Shaping a minibinder against a DUF1579 family protein

The target was a DUF1579 family protein from Cytophagales, possibly one domain of a larger chain. Its site lay mostly across beta strands and neighboring loops, mixing small residues with polar and charged ones. All structures and effects described here came from computation, and none from experiment.

The target sequence was: MATENTQPTTAHKLMGTLEGRWRTQGQTVATKDAPSIKIEGTDTYEWLPGGFFMIHRVDVRMGTDDAKTLEVIGYDVATNTYLTTFFDNLGNTGSYRATVHGDVWTFQGAADRATLTISDRGNAMRAHWERTDDGVHWQDWMQISLTRL

The starting minibinder, 94 residues long, was: MNPFRKLASVEKEGYFVELQASPSQPGKMVLEIVDKETGEVYFLYLNKNNDEELKEIYEELKRMYEEGKSKEEIAEFIAENFDVLMEALRKQYQ

This is the structural model for those sequences.
Amino acid sequence: MATENTQPTTAHKLMGTLEGRWRTQGQTVATKDAPSIKIEGTDTYEWLPGGFFMIHRVDVRMGTDDAKTLEVIGYDVATNTYLTTFFDNLGNTGSYRATVHGDVWTFQGAADRATLTISDRGNAMRAHWERTDDGVHWQDWMQISLTRL
Amino acid sequence: MNPFRKLASVEKEGYFVELQASPSQPGKMVLEIVDKETGEVYFLYLNKNNDEELKEIYEELKRMYEEGKSKEEIAEFIAENFDVLMEALRKQYQ
């Protein structure tokens, strides 16, 4: 049976938990070869008209470098997962596949993953980013707090 | 932060399987494998696996990509080797 996407579903509406403007604060995890780098700025999530896609903009500074990303978040009915596509200020593009269980979103890519935990009745989020070269050994990368503005 | 280019995909036995390659890290190729029933997402790391059967599949996929084979040709090859790929996935995550 073909899906026509004539109305947003519960899965689409769950993205609404993210909607809004957020103050972003965090840092990278220090390693043997690199110090912790401070992360500060904003994240915004805005519905694309229609209710099927969330537009996510990252506007942060990582140390002295700007990090600006446009990410489109949608729901992929073929896999019953969320699928994102991002574009950044360095010319990179990529995707994450995501699921949500309760207040926890998990974004999985080939080389990294993020666990985003929503708290404070929807007014705070924390993101824990990890990296991998093999899918088995994961290294902490970034710890990020977001508070609703 | 580590972009991957989507090369080909196929659905088989309730899984979505997609070949992806890193444009910036030569030779790094993965299969994204999604269990469509549960939504569980896995990545099979082709360039770092010690399994001899998987190593042969990886080298063929790399060659097919370098030769410009169609998405359909690559997808068919993935489907033909599905059982080997799933066994390798199980070994990677045990």

This binder met the site with its own strands and loops, gathering around target R97, A110 and the loop from D133 to G135. It served as the first lead, and each design was made from the current lead.

The first design, E32N+G39Y, was predicted to bind far worse. Binder E32, on strand 3, had formed a salt bridge with target R97, while G39, on strand 4, had only grazed target T79, T81 and T99. The swaps removed a charge and added a bulky ring, but no reliable complex emerged to show which mattered.

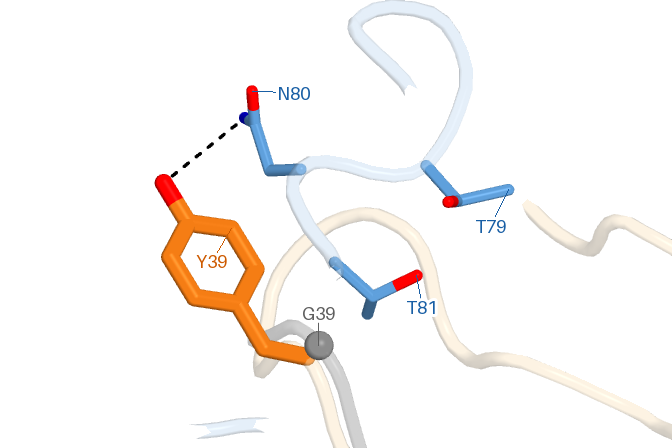
G39Y is shown near target T79, N80 and T81, with the old residue gray, the new one orange and target residues blue. The close-ups each come from a single predicted structure, whose polar contacts are dashed; the text goes by what most predictions agree on, which may be fewer bonds.

With E32I+V41I, computed binding went down sharply. Both binder positions had rested against target R97. Isoleucine could not keep the salt bridge, though without a dependable model of the complex, the cause stayed open.

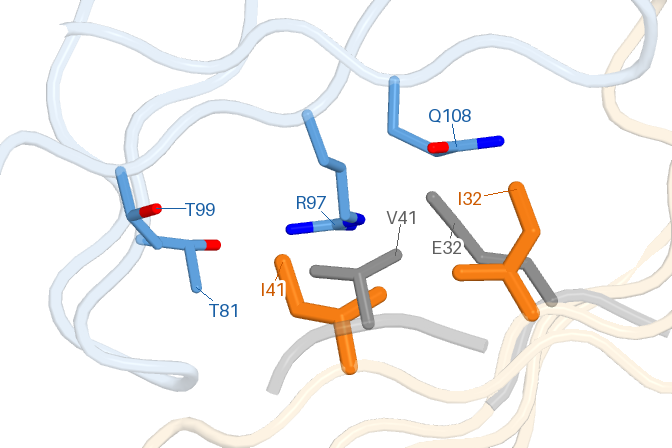
E32I+V41I is shown with target T81, R97, T99 and Q108.

V30M+K48H was a much poorer predicted binder. The binder's V30, on strand 3, had touched target A110, and its loop residue K48 had touched target D133. The longer methionine may have fitted badly, but the binder could not be placed with confidence.

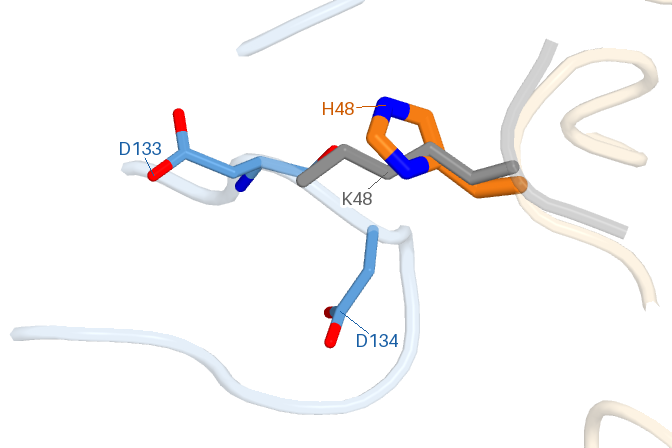
K48H appears beside target D133 and D134.

P3A+Y45H left predicted affinity about the same. On binder strand 4, histidine reproduced tyrosine's hydrogen bond to the target A110 backbone and its packing on D134 and G135. Binder Q92 gained contacts with target G135 and V136, while position 3 lost its packing on target N92, perhaps an even trade. The start remained the current lead.

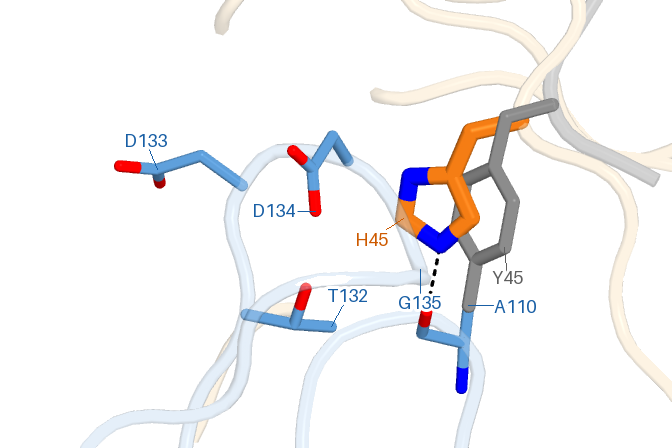
Y45H is shown with target A110 and T132 through G135.

For Y45H+K48Q, predicted affinity was far lower. The original residues had contacted target A110 and D133 through G135, and the variant found no convincing placement. Since Y45H had just been tolerated, suspicion fell on K48Q, which removed a positive charge beside the target's aspartates.

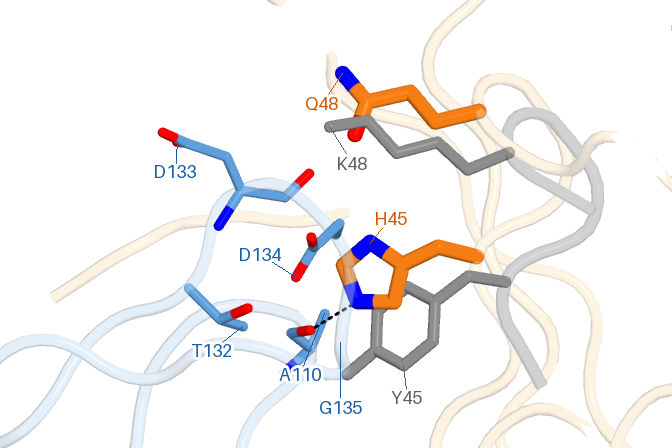
Y45H+K48Q appears against target A110 and T132 through G135.

E32I+Y45A decreased predicted affinity greatly. It removed both the charge that paired with target R97 and the ring that reached target A110, D134 and G135. Either loss could have contributed, and the new contacts could not be modelled reliably.

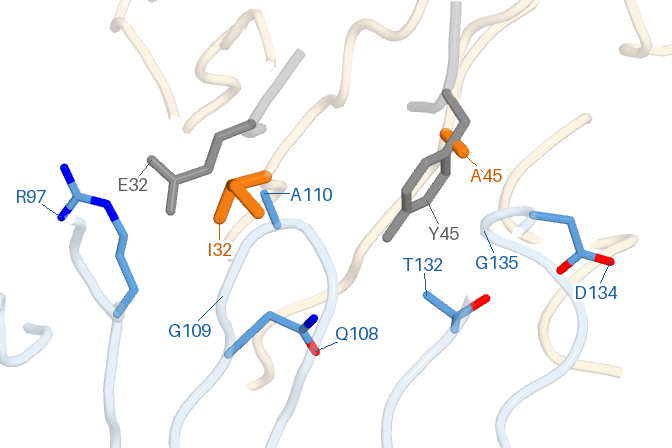
E32I+Y45A is shown with target residues including R97, A110 and D134.

F43V+Y45H was predicted to bind better and became the current lead. On binder strand 4, F43 had covered target Q108, G109 and A110, whereas valine touched only Q108. H45 kept tyrosine's contacts and added target A111, and binder Q92, on helix 2, hydrogen-bonded to the target G135 backbone and leaned on V136. Because Y45H had brought no net gain alongside P3A, the smaller, strand-friendly valine plausibly helped, alone or together with histidine.

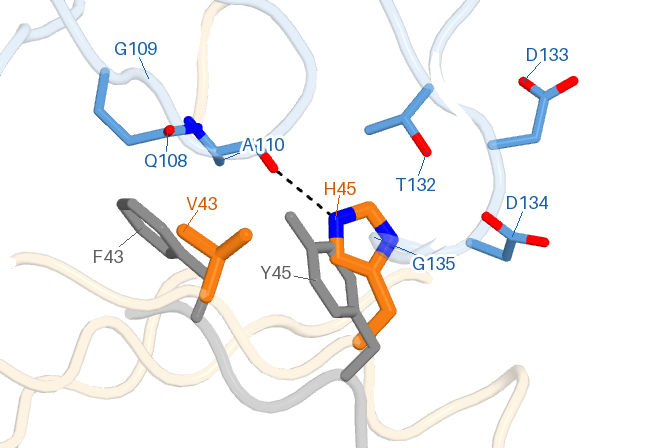
F43V+Y45H is shown with target Q108 through A110 and T132 through G135.

Q20I+E32K sent computed binding far down. Binder Q20, on strand 2, had scarcely reached target A110, while E32 had paired with target R97. Lysine beside arginine suggested charge repulsion, although no trustworthy complex was available to support that.

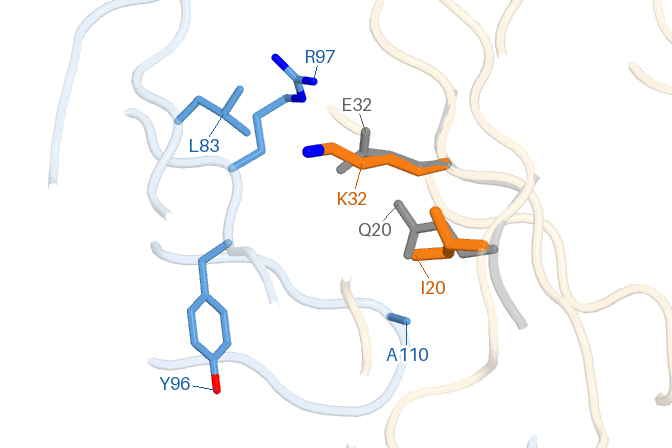
Q20I+E32K is overlaid on the earlier design's pose, near target L83, Y96, R97 and A110.

K6L+V30P was predicted to bind much worse. Leucine could not supply the hydrogen bond from binder K6, on strand 1, to target S95. Proline, which lacks a backbone amide hydrogen, may have disturbed strand 3 where V30 had met target A110. How this variant would dock remained uncertain.

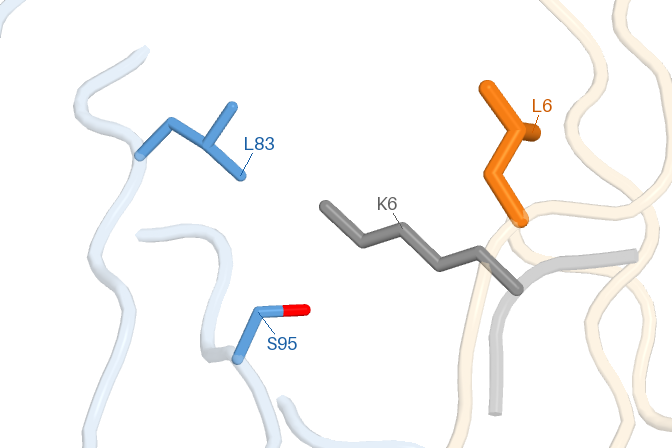
K6L appears beside target L83 and S95.

N2W+K48E made a far poorer predicted binder. In the current lead, loop residue N2 touched target A111 and hydrogen-bonded through its backbone to target D112, while K48 lay against target D134. Neither replacement held a steady contact, and binder F4 and H45 both lost target A111, though V43 gained A110. Tryptophan's bulk or glutamate's charge near the acidic loop could have been responsible.

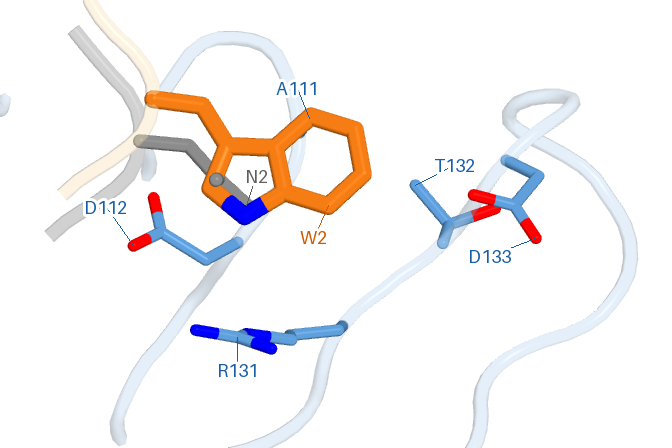
N2W is shown with target A111, D112 and R131 through D133.

With N2I+V30L, predicted affinity decreased steeply. Binder N2 had contacted target A111 and D112, and V30 had contacted A110, but the variant had no credible docked position. Every replacement of V30 had now fared badly, hinting at a preference for compact valine, although each came with another swap.

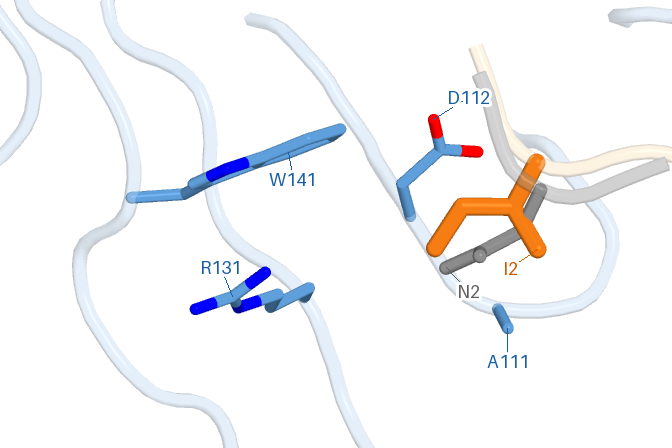
N2I appears among target A111, D112, R131 and W141.

V41I+K48H increased predicted affinity, and both swaps were carried forward. On binder strand 4, valine had touched target R97 and Q108, and isoleucine, one carbon larger, also reached T81, A98 and T99. H48 only brushed target D133, while binder K28 gained a hydrogen bond to that residue's backbone and V34 lost target T79. Broader packing at position 41 was a plausible explanation. Both swaps had appeared in earlier losing pairs, which now cast suspicion on their former partners.

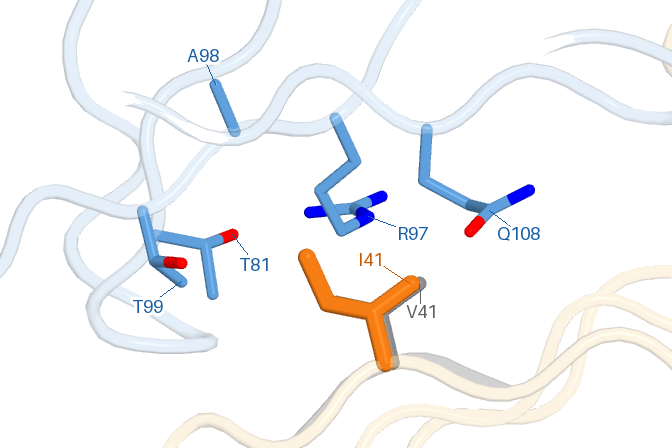
V41I is shown with target T81, R97, A98, T99 and Q108.

For N2A+I41L, computed binding went down a long way. Alanine could in principle have kept the binder's backbone bond to target D112, so leucine's different branching may have spoiled the fit around target R97 and Q108. The modelled complex was too uncertain to settle this.

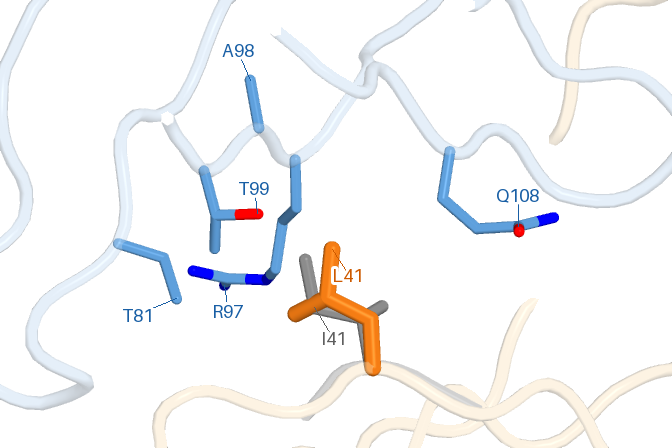
I41L appears against target T81, R97, A98, T99 and Q108.

F4Y+V43I was predicted to bind worse. Tyrosine kept the binder loop's packing on target A110 and A111, and isoleucine retained target Q108 while adding A110. Further contacts appeared with target T79 and N80, so the contacts did not explain the decline.

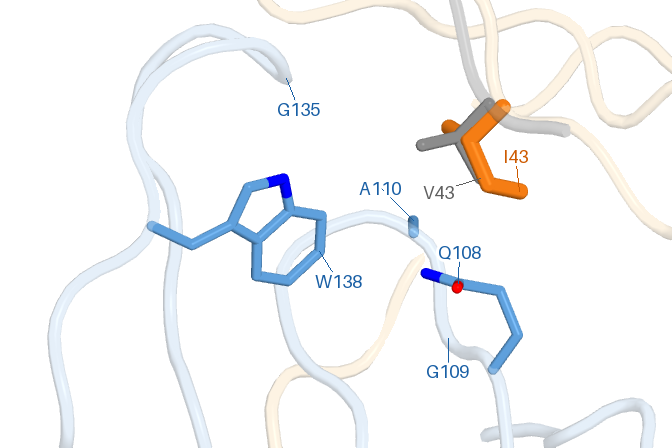
V43I is shown with target Q108, G109, A110, G135 and W138.

N2V+Q92S left computed binding essentially unchanged and was not kept. Binder V2 preserved the backbone bond to target D112 and added packing on D112 and W141. The shorter S92 lost the hydrogen bond to target G135 and most of its contact with V136, so gains and losses may have cancelled.

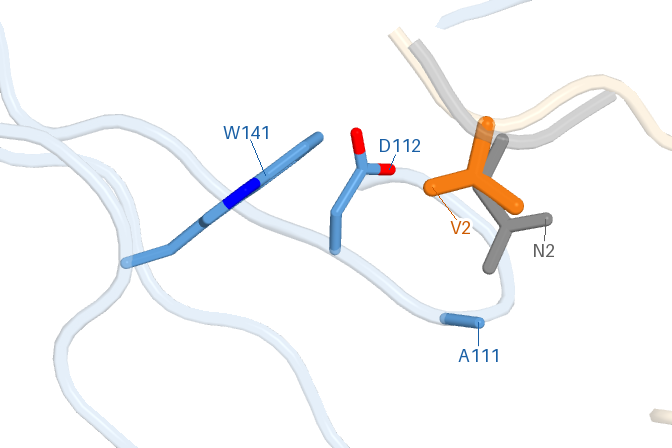
N2V appears beside target A111, D112 and W141.

N2S+E32M was a better predicted binder and became the current lead. Serine kept the backbone bond to target D112. Methionine gave up the salt bridge with target R97 and lay against Q108 and G109, a surface its flexible, nonpolar chain may have suited. Binder K36 gained a backbone hydrogen bond to target N80, while K6, V34 and I41 lost target S95, R97 and T99, respectively. The salt bridge was thus dispensable here, though neither swap could take sole credit.

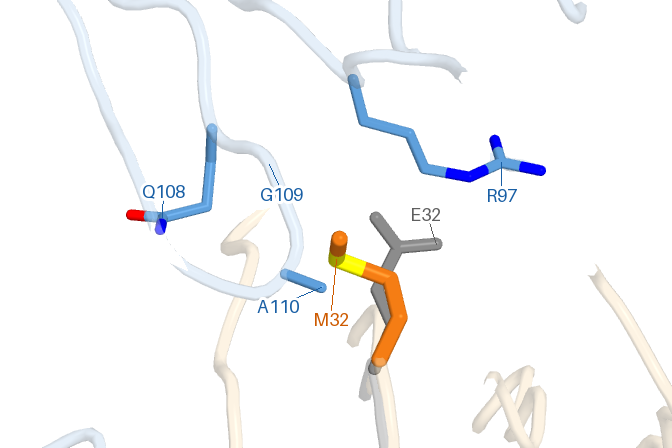
E32M is shown with target R97, Q108, G109 and A110.

With F4E+K28A, predicted affinity was lower. The binder's F4 ring had covered target A110 and A111, whereas glutamate hardly reached A110. Alanine lost K28's hydrogen bond to the target D133 backbone, and binder S2 lost its bond to target D112. Charge probably suited the alanine patch poorly, but either swap could have hurt.

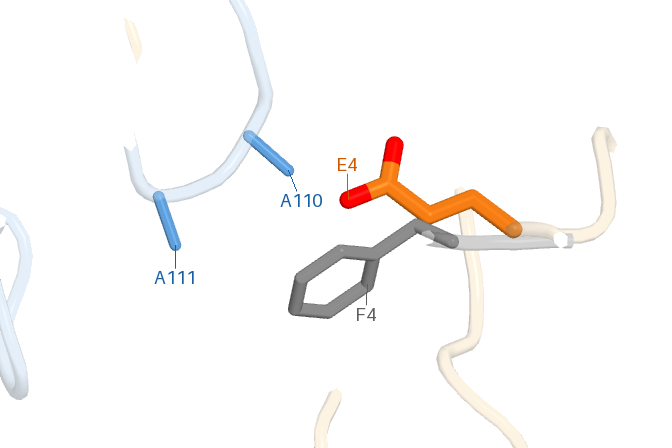
F4E appears beside target A110 and A111.

V10L+V34I was predicted to bind about as well as the current lead, which stayed in place. Binder position 10, on strand 1, made no lasting target contact either way. On strand 3, I34 kept target T79 and added T81 and R97. Binder M32 also gained R97 as F16 lost it, suggesting that packing was mostly redistributed.

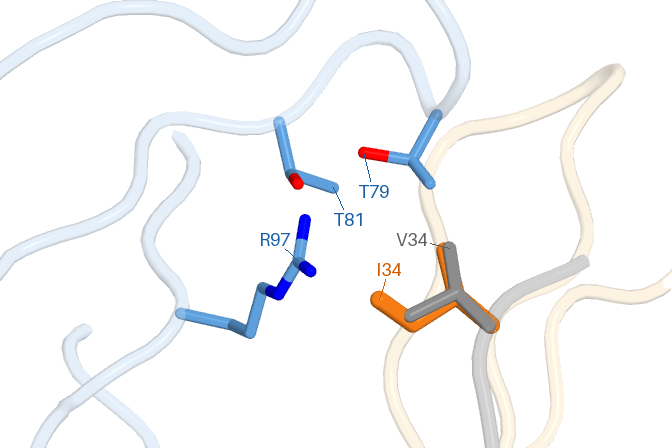
V34I is shown with target T79, T81 and R97.

The best design overall carried N2S+E32M+V41I+F43V+Y45H+K48H. It was predicted to bind far better than the start, with a confidently modelled interface.

Its sequence was: MSPFRKLASVEKEGYFVELQASPSQPGKMVLMIVDKETGEIYVLHLNHNNDEELKEIYEELKRMYEEGKSKEEIAEFIAENFDVLMEALRKQYQ

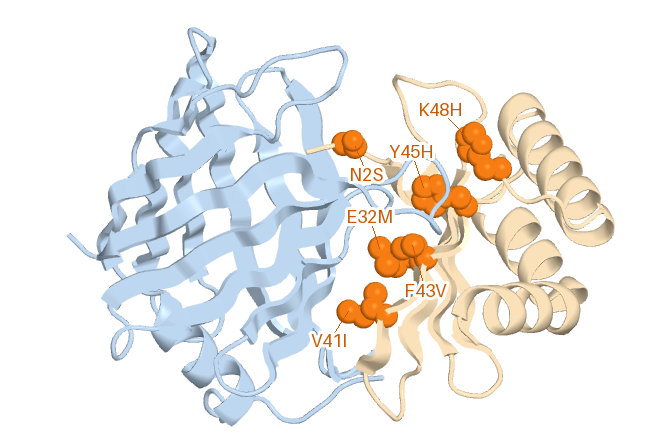
The whole final complex is shown with the target pale blue, the binder pale orange and side chains that differ from the start as orange spheres.

For this target, the predictions favored carefully sized nonpolar side chains along binder strands 3 and 4: V30 on target A110, M32 on Q108 and G109, I41 across T81, R97, A98 and Q108, and a small V43 on Q108. Around these, they favored phenylalanine at binder position 4 over the target's paired alanines, and hydrogen-bond donors facing the target backbone, with binder H45 reaching A110, K28 and H48 reaching D133, and Q92 reaching G135. Binder position 2 bonded through its backbone and accepted asparagine, valine or serine.

The predictions disfavored designs that replaced binder V30, put leucine at 41 or alanine at 45, placed asparagine, isoleucine or lysine at 32, or introduced glutamate at 4 or 48. Since all swaps came in pairs, these preferences remained inferences, and extra contacts alone did not guarantee higher predicted affinity.